# Interface mutations in a nanobody designed against ribonuclease HII

The target was ribonuclease HII from Actinomycetota, shown whole or in part: MPRAKKNRPTLDFENNLFSRGAKLIAGMDEVGRGCLAGPVSVGVAVISVDCVNPPENLADSKLLTHEQREELLPLVKTWVKDFAVGHASNDEIDEIGLTRALRRAGRRALVQLEAKPDHLILDGKHNWLMPEKETQNMFEKEFDDGPLSADLKIITQVKADLTCASVAAASIVAKTTRDQMMAELSKEFPNYFWAENKGYAAPEHLEAIKSFGATKYHRVSWKTFQHD

The starting nanobody, numbered sequentially like the target, was: QVQLVESGGGLVQAGGSLRLSCAASGRGFIPYIMGWFRQAPGKEREFVAVVGGARGTTDYAHSVKGRFTISRDNAKNTVYLQMNSLKPEDTAVYYCAVKVDNEDEGPKVYWGQGTQVTVSS

Co-folded model of the target and the binder:
């Protein structure tokens, strides 16, 4: 059978770090950043220098069907040395902003780990785990972001969810956890179709907001909810 | 485009009180974080107080804790600073600031023009 995809995540980036002295590498990825409702969630997955090859069909969570993610999840949990998911609520996002909420969620994920990473691969080009520049951080210095080890080496990597197996694993645990949370919220507020749209701005979600208004789980400080 | 309009500054004797107001107007949006900063002549701008939007969580600079109270009225999109037991060292230009941070507008701070507070001995 021909290969379905050519650019599956590998351990190449992680193995390079291991060759340079890393012993425990965390991959980190977020989900729900662009949602109108629900939390933002951050997954972390830890692998060690002696890890075996990743599950054969591992891919970024966005490239998988629900069924494929459910099949992969137990394999990912067995493959990684440790994993966790951290959350920041829609109320937190409305109170302190998206970037600082992501920081809290990521740090909450890290605090749960029993296996303490020495390196972290963060998907994207911006290190939101750390405070912004001093002059832009004046508000942030007065809020608690949660603990972060000073010894953790954080490396941002663009499209790491597509290329780094640790980050792809993090994406799977984050997505499955947040999707289940949104399905549970949908039972309380079924008219918004969160079980299907996961809180994103699908047409049916937007129409429900027009018809029924915002709920306690909506990010009401955001543009969609602003009067103009 | 965000307009921040401060008011309530002025001259007051030590031990007195002032209430500063700052309205964020001209747009139908709710700032996520609102706060007050101040700058005395020859010094750097310093943090005074902050209030979050969703739960109204507050925090204060050590130098003003117990004397100043920040609050906000989301219906009026306005933040207040009640300043009691004023001291000459509170003399500064006080700036309102608001922070926006969502998917469309990444973290950005908007500043008011400032209002002078002068505390005489």

All structures and binding outcomes described here came from computation, and none was measured.

## CDR2 and the flank of CDR3

The first trial made A54->L in CDR2, where alanine lay against the target's helical residues D94 and E95. The model predicted improved binding, and this variant became the running best. Leucine kept the D94 contact, while the binder's Y32 now met E95. The larger side chain may have seated the loop better, although its own contacts did not show how.

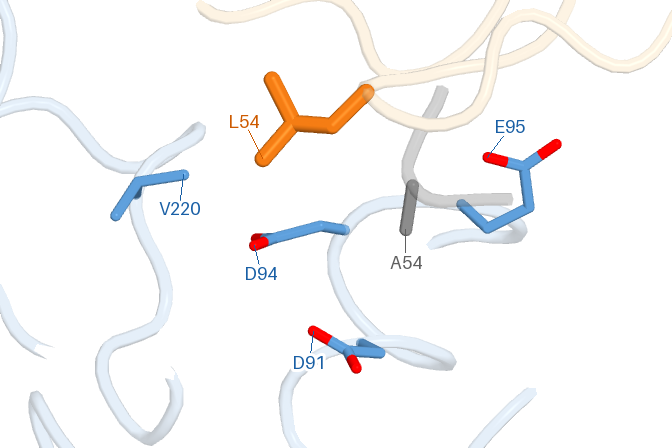
A54->L beside the target's D91, D94, E95 and V220, with the old side chain gray, the new one orange and target residues blue. These views use one predicted model apiece and draw its polar contacts as dashes; the discussion ignores those that don't recur across predictions.

K108->S replaced a CDR3 lysine that had no persistent contact with the target. Carrying it, the binder was predicted to bind less well than the running best, which was retained. The complex could not be modelled with confidence, so the cause remained unclear.

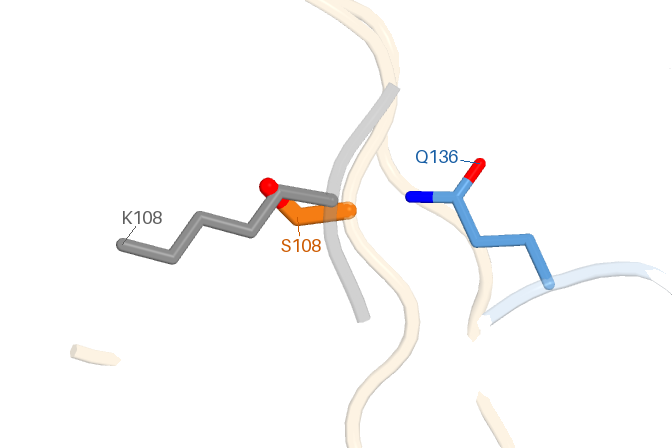
K108->S near the target's Q136.

G53->W and G56->I together replaced CDR2 glycines that grazed the target's E95 and, in the case of G53, D94. For predicted binding, the pair was highly beneficial, and both were carried forward. The binder shifted its pose. Tryptophan rested against the target's D94, E95, V220 and S221, and both new residues hydrogen-bonded to E95 through their backbones. The binder's Y32 also gained a hydrogen bond to the target's S221. Broader surface coverage and backbone anchoring probably helped, though the trial did not separate the mutations.

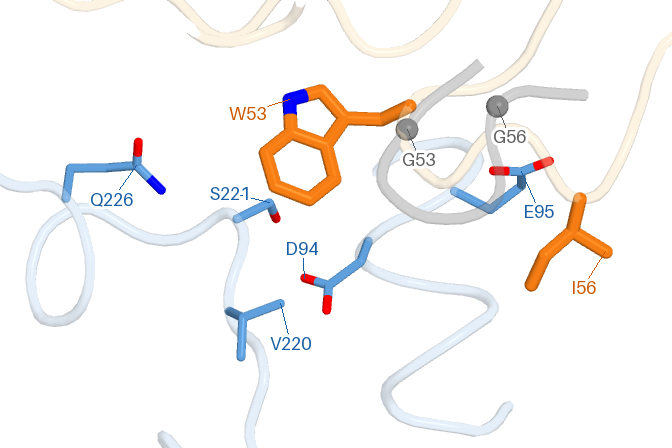
G53->W and G56->I with the target's D94, E95, V220, S221 and Q226.

The next trial combined I56->G with P107->D. The isoleucine backbone had bonded to the target's E95, and the CDR3 proline had lain against its T99 and E132. Computed binding was impaired, and neither mutation was kept. Aspartate formed a salt bridge with the target's R103, but glycine lost the E95 bond and the binder's W53 gave up part of its hold on E95. A more flexible CDR2 was a plausible cause.

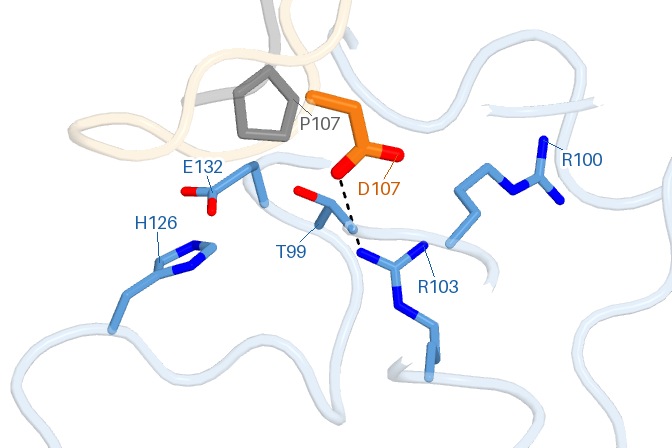
P107->D among the target's T99, R100, R103, H126 and E132.

## The contacts around the target's D94 and E95

T57->H altered a CDR2 threonine that touched the target's F143 and bonded to E95 through both backbone and side chain. With histidine, the binder was expected to be weaker than the running best, so threonine stayed. The backbone bond survived, but the side-chain bond disappeared, as did that between the binder's Y32 and the target's S221. The small hydroxyl group apparently suited this carboxylate better than a ring did.

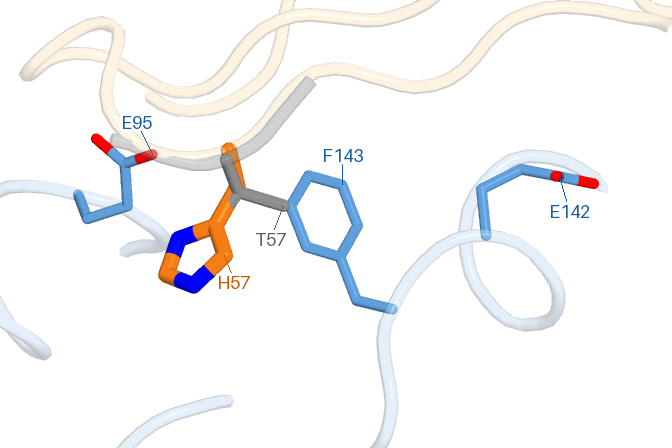
T57->H with the target's E95, E142 and F143.

In CDR1, Y32->L replaced a tyrosine that covered the target's D94, I96 and G97 and hydrogen-bonded to S221. The mutation was detrimental to modelled binding and was dropped. Leucine only skimmed this surface, and the binder's W53 lost its bond to the backbone of the target's E95. Lacking both the ring and the hydroxyl, leucine probably could neither fill the site nor support CDR2.

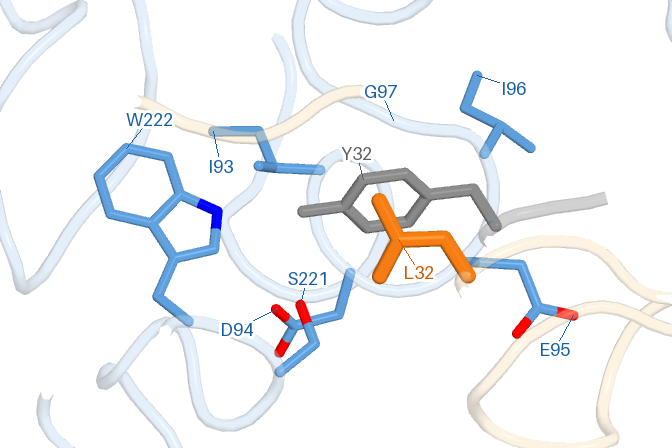
Y32->L with the target's I93 to G97, S221 and W222.

## CDR3 and the tip of CDR2

P107->D and K108->S were then tried together. Proline contacted the target's T99 and E132, whereas lysine now brushed T135. The model returned improved binding, and the pair entered the running best. Aspartate kept the T99 contact and serine made no lasting one, which did not explain the gain. Each mutation had appeared in an unfavorable trial, so their effects seemed to depend on the surrounding sequence.

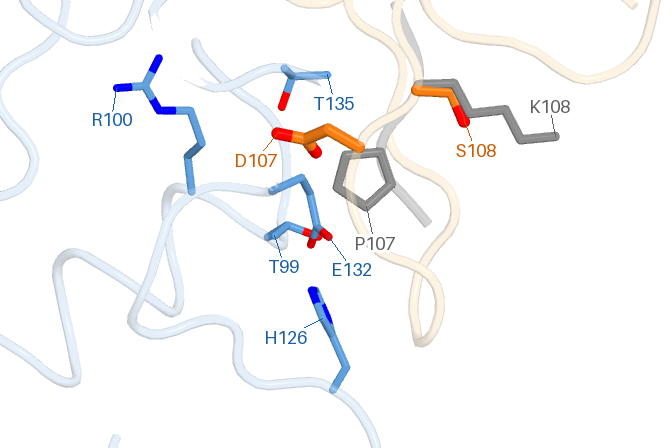
P107->D and K108->S near the target's T99, R100, H126, E132 and T135.

L54->V shortened a side chain that by now lay along the target's D91, D94 and E95. Relative to the running best, the variant was greatly impaired in predicted binding and was discarded. Valine did not reach D91, and the binder's W53 and I56 lost backbone hydrogen bonds to E95. Because valine branches next to the backbone, it may have distorted the loop that presented those bonds.

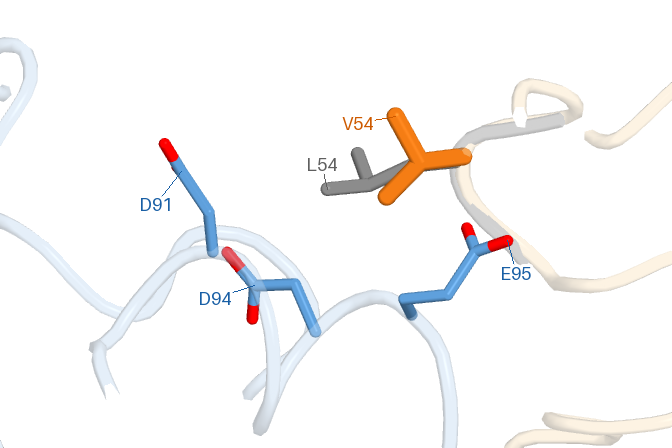
L54->V beside the target's D91, D94 and E95.

W53->F was paired with E105->K. Tryptophan spanned the target's D94, E95, V220 and S221, while the CDR3 glutamate lay at the fringe of its H126 and E132. The combination was computed to be detrimental to binding and was set aside. Phenylalanine preserved the backbone bonds to E95 but lost V220, and lysine remained peripheral. The smaller ring was a likely cause, although an effect of the charge reversal could not be excluded.

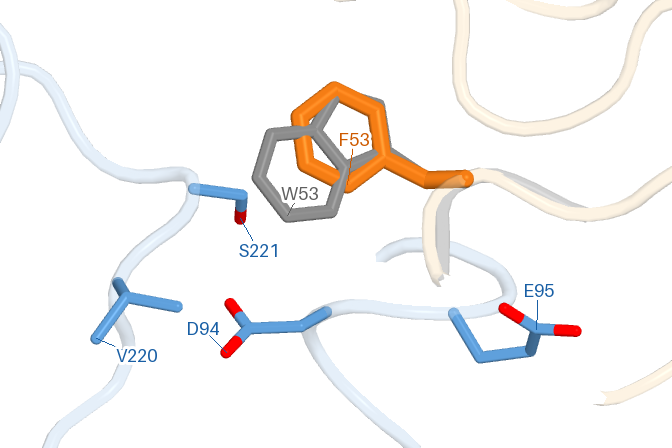
W53->F with the target's D94, E95, V220 and S221.

L54->T and D107->Y changed the leucine lying along the target's D91, D94 and E95 and the aspartate resting on its T99. The prediction was severely impaired binding, and the running best stood. No reliable pose emerged. Threonine shares valine's branching and may have disturbed CDR2 similarly, but the bulky tyrosine could also have contributed.

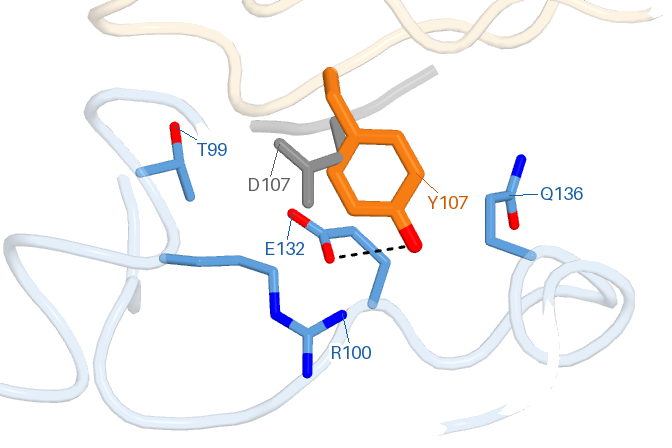
D107->Y near the target's T99, R100, E132 and Q136.

## The surface facing the target's F143

G52->R replaced a CDR2 glycine in marginal contact with the target's E95 and F143. Carrying arginine, the binder was predicted to bind far more poorly, so glycine was retained. The model found no dependable placement for the variant. Despite the nearby acidic residues, there may simply have been no room for a side chain.

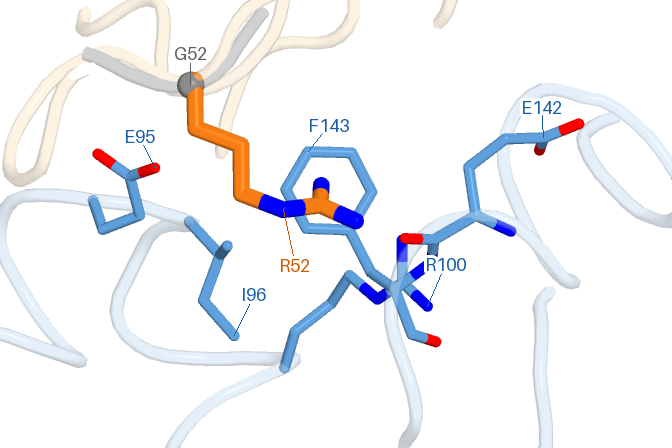
G52->R, overlaid on the earlier design's pose, with the target's E95, I96, R100, E142 and F143.

G52->V changed the same glycine, this time alongside I33->E in CDR1, where isoleucine nestled against the target's I96, F139 and F143. For modelled binding, the pair was strongly detrimental, and it was rejected. The pose was again uncertain. Crowding at binder position 52, a charge placed against a hydrophobic patch, or both could have been responsible.

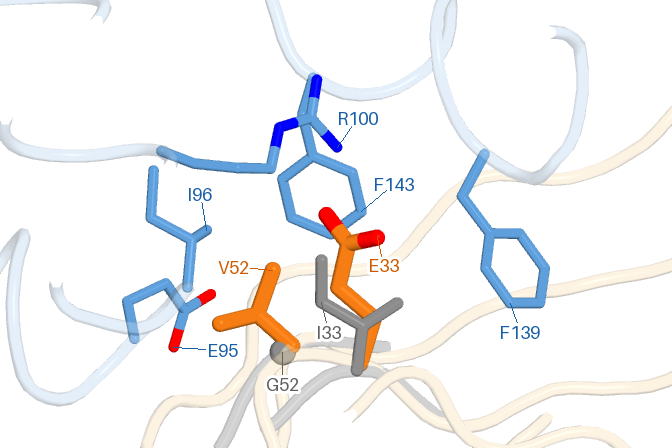
I33->E and G52->V, overlaid on the earlier design's pose, with the target's E95, I96, R100, F139 and F143.

## The charged rim

E103->Y and D107->S removed acidic groups from CDR3. The glutamate had grazed the target's T99 and H126, and the aspartate had rested on that same threonine. The model indicated essentially unaltered binding, and the running best remained. Tyrosine reached the target's R33 and L98, while serine made only glancing contact. Gains and losses may have cancelled, or neither may have mattered much.

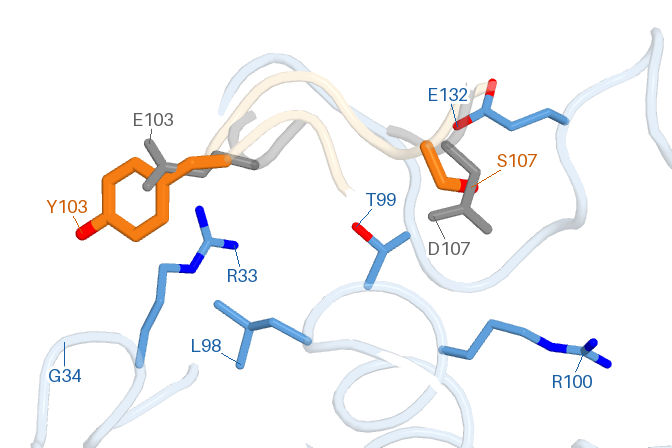
E103->Y and D107->S with the target's R33, G34, L98, T99, R100 and E132.

D104->E lengthened a CDR3 residue that formed a salt bridge with the target's R33. The variant was about level with the running best in predicted binding and was not adopted. Glutamate made no stable contact, suggesting that the bridge had contributed little.

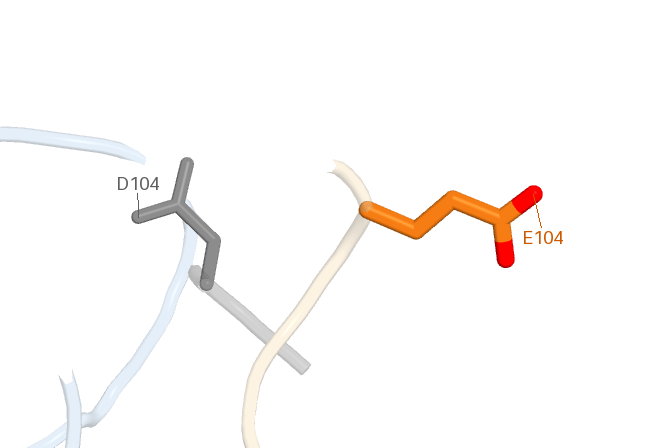
D104->E, with the old binder overlaid on the new pose and no target residue close enough to be drawn.

K99->Q replaced a CDR3 lysine that bonded to the backbone of the target's M138 and paired with E140, but also sat near its positively charged R100. The mutation was beneficial to computed binding and joined the running best. Glutamine hydrogen-bonded to R100 and lay against the target's F139. Exchanging a repulsion for a hydrogen bond apparently outweighed the lost lysine interactions.

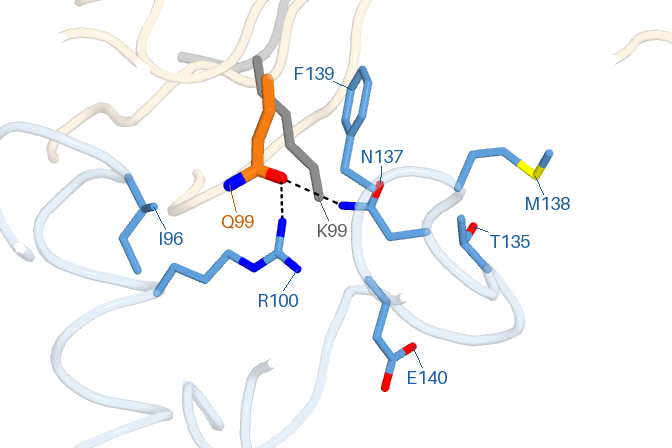
K99->Q among the target's I96, R100, T135 and N137 to E140.

D59->G removed a CDR2 aspartate that touched the target's similarly charged E142. Predicted binding was little altered, and aspartate was kept. Glycine scarcely reached E142, so any relief of repulsion may have been offset by lost contact.

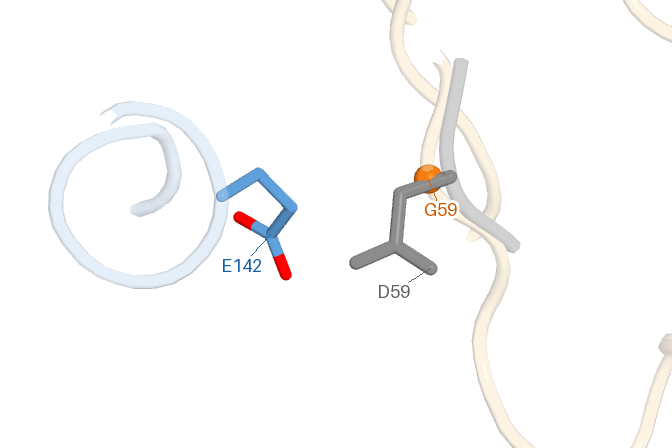
D59->G beside the target's E142.

## The interface as a whole

The best design carried G53->W, A54->L, G56->I, K99->Q, P107->D and K108->S. It was predicted to bind far better than the starting nanobody, through a confidently modelled interface.

Its sequence was: QVQLVESGGGLVQAGGSLRLSCAASGRGFIPYIMGWFRQAPGKEREFVAVVGWLRITTDYAHSVKGRFTISRDNAKNTVYLQMNSLKPEDTAVYYCAVQVDNEDEGDSVYWGQGTQVTVSS

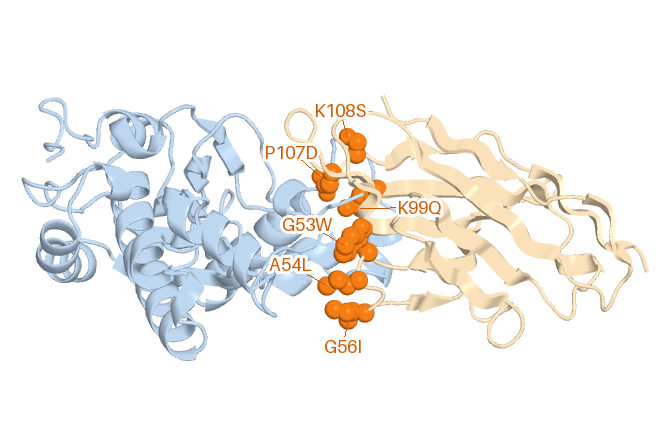
The final complex, with the target pale blue, the binder pale orange and side chains differing from the start as orange spheres.

Above all, the predictions favored a CDR2 that surrounded the target's E95 with backbone hydrogen bonds from binder residues 53 to 57. The preferred arrangement had glycine at 52, a large aromatic at 53, leucine at 54, isoleucine at 56 and the hydroxyl of threonine at 57, with the binder's Y32 bonding to the target's S221. The binder's hydrophobic I33, F37 and V50 covered the target's F139, and its D101 bonded to the target's L98 and T99, although none of these was varied alone. Beside the target's R100, a neutral polar residue was favored at binder position 99, while D107 and S108 were favored as a pair.

The predictions argued against side chains at binder position 52, branching next to the backbone at 54, and replacing Y32 or T57 with residues that lost their hydrogen bonds. Less certainly, they disfavored a charge at 33, a smaller ring at 53 and glycine at 56. The changes tried at 59, 103 and 104 offered no clear predicted gain.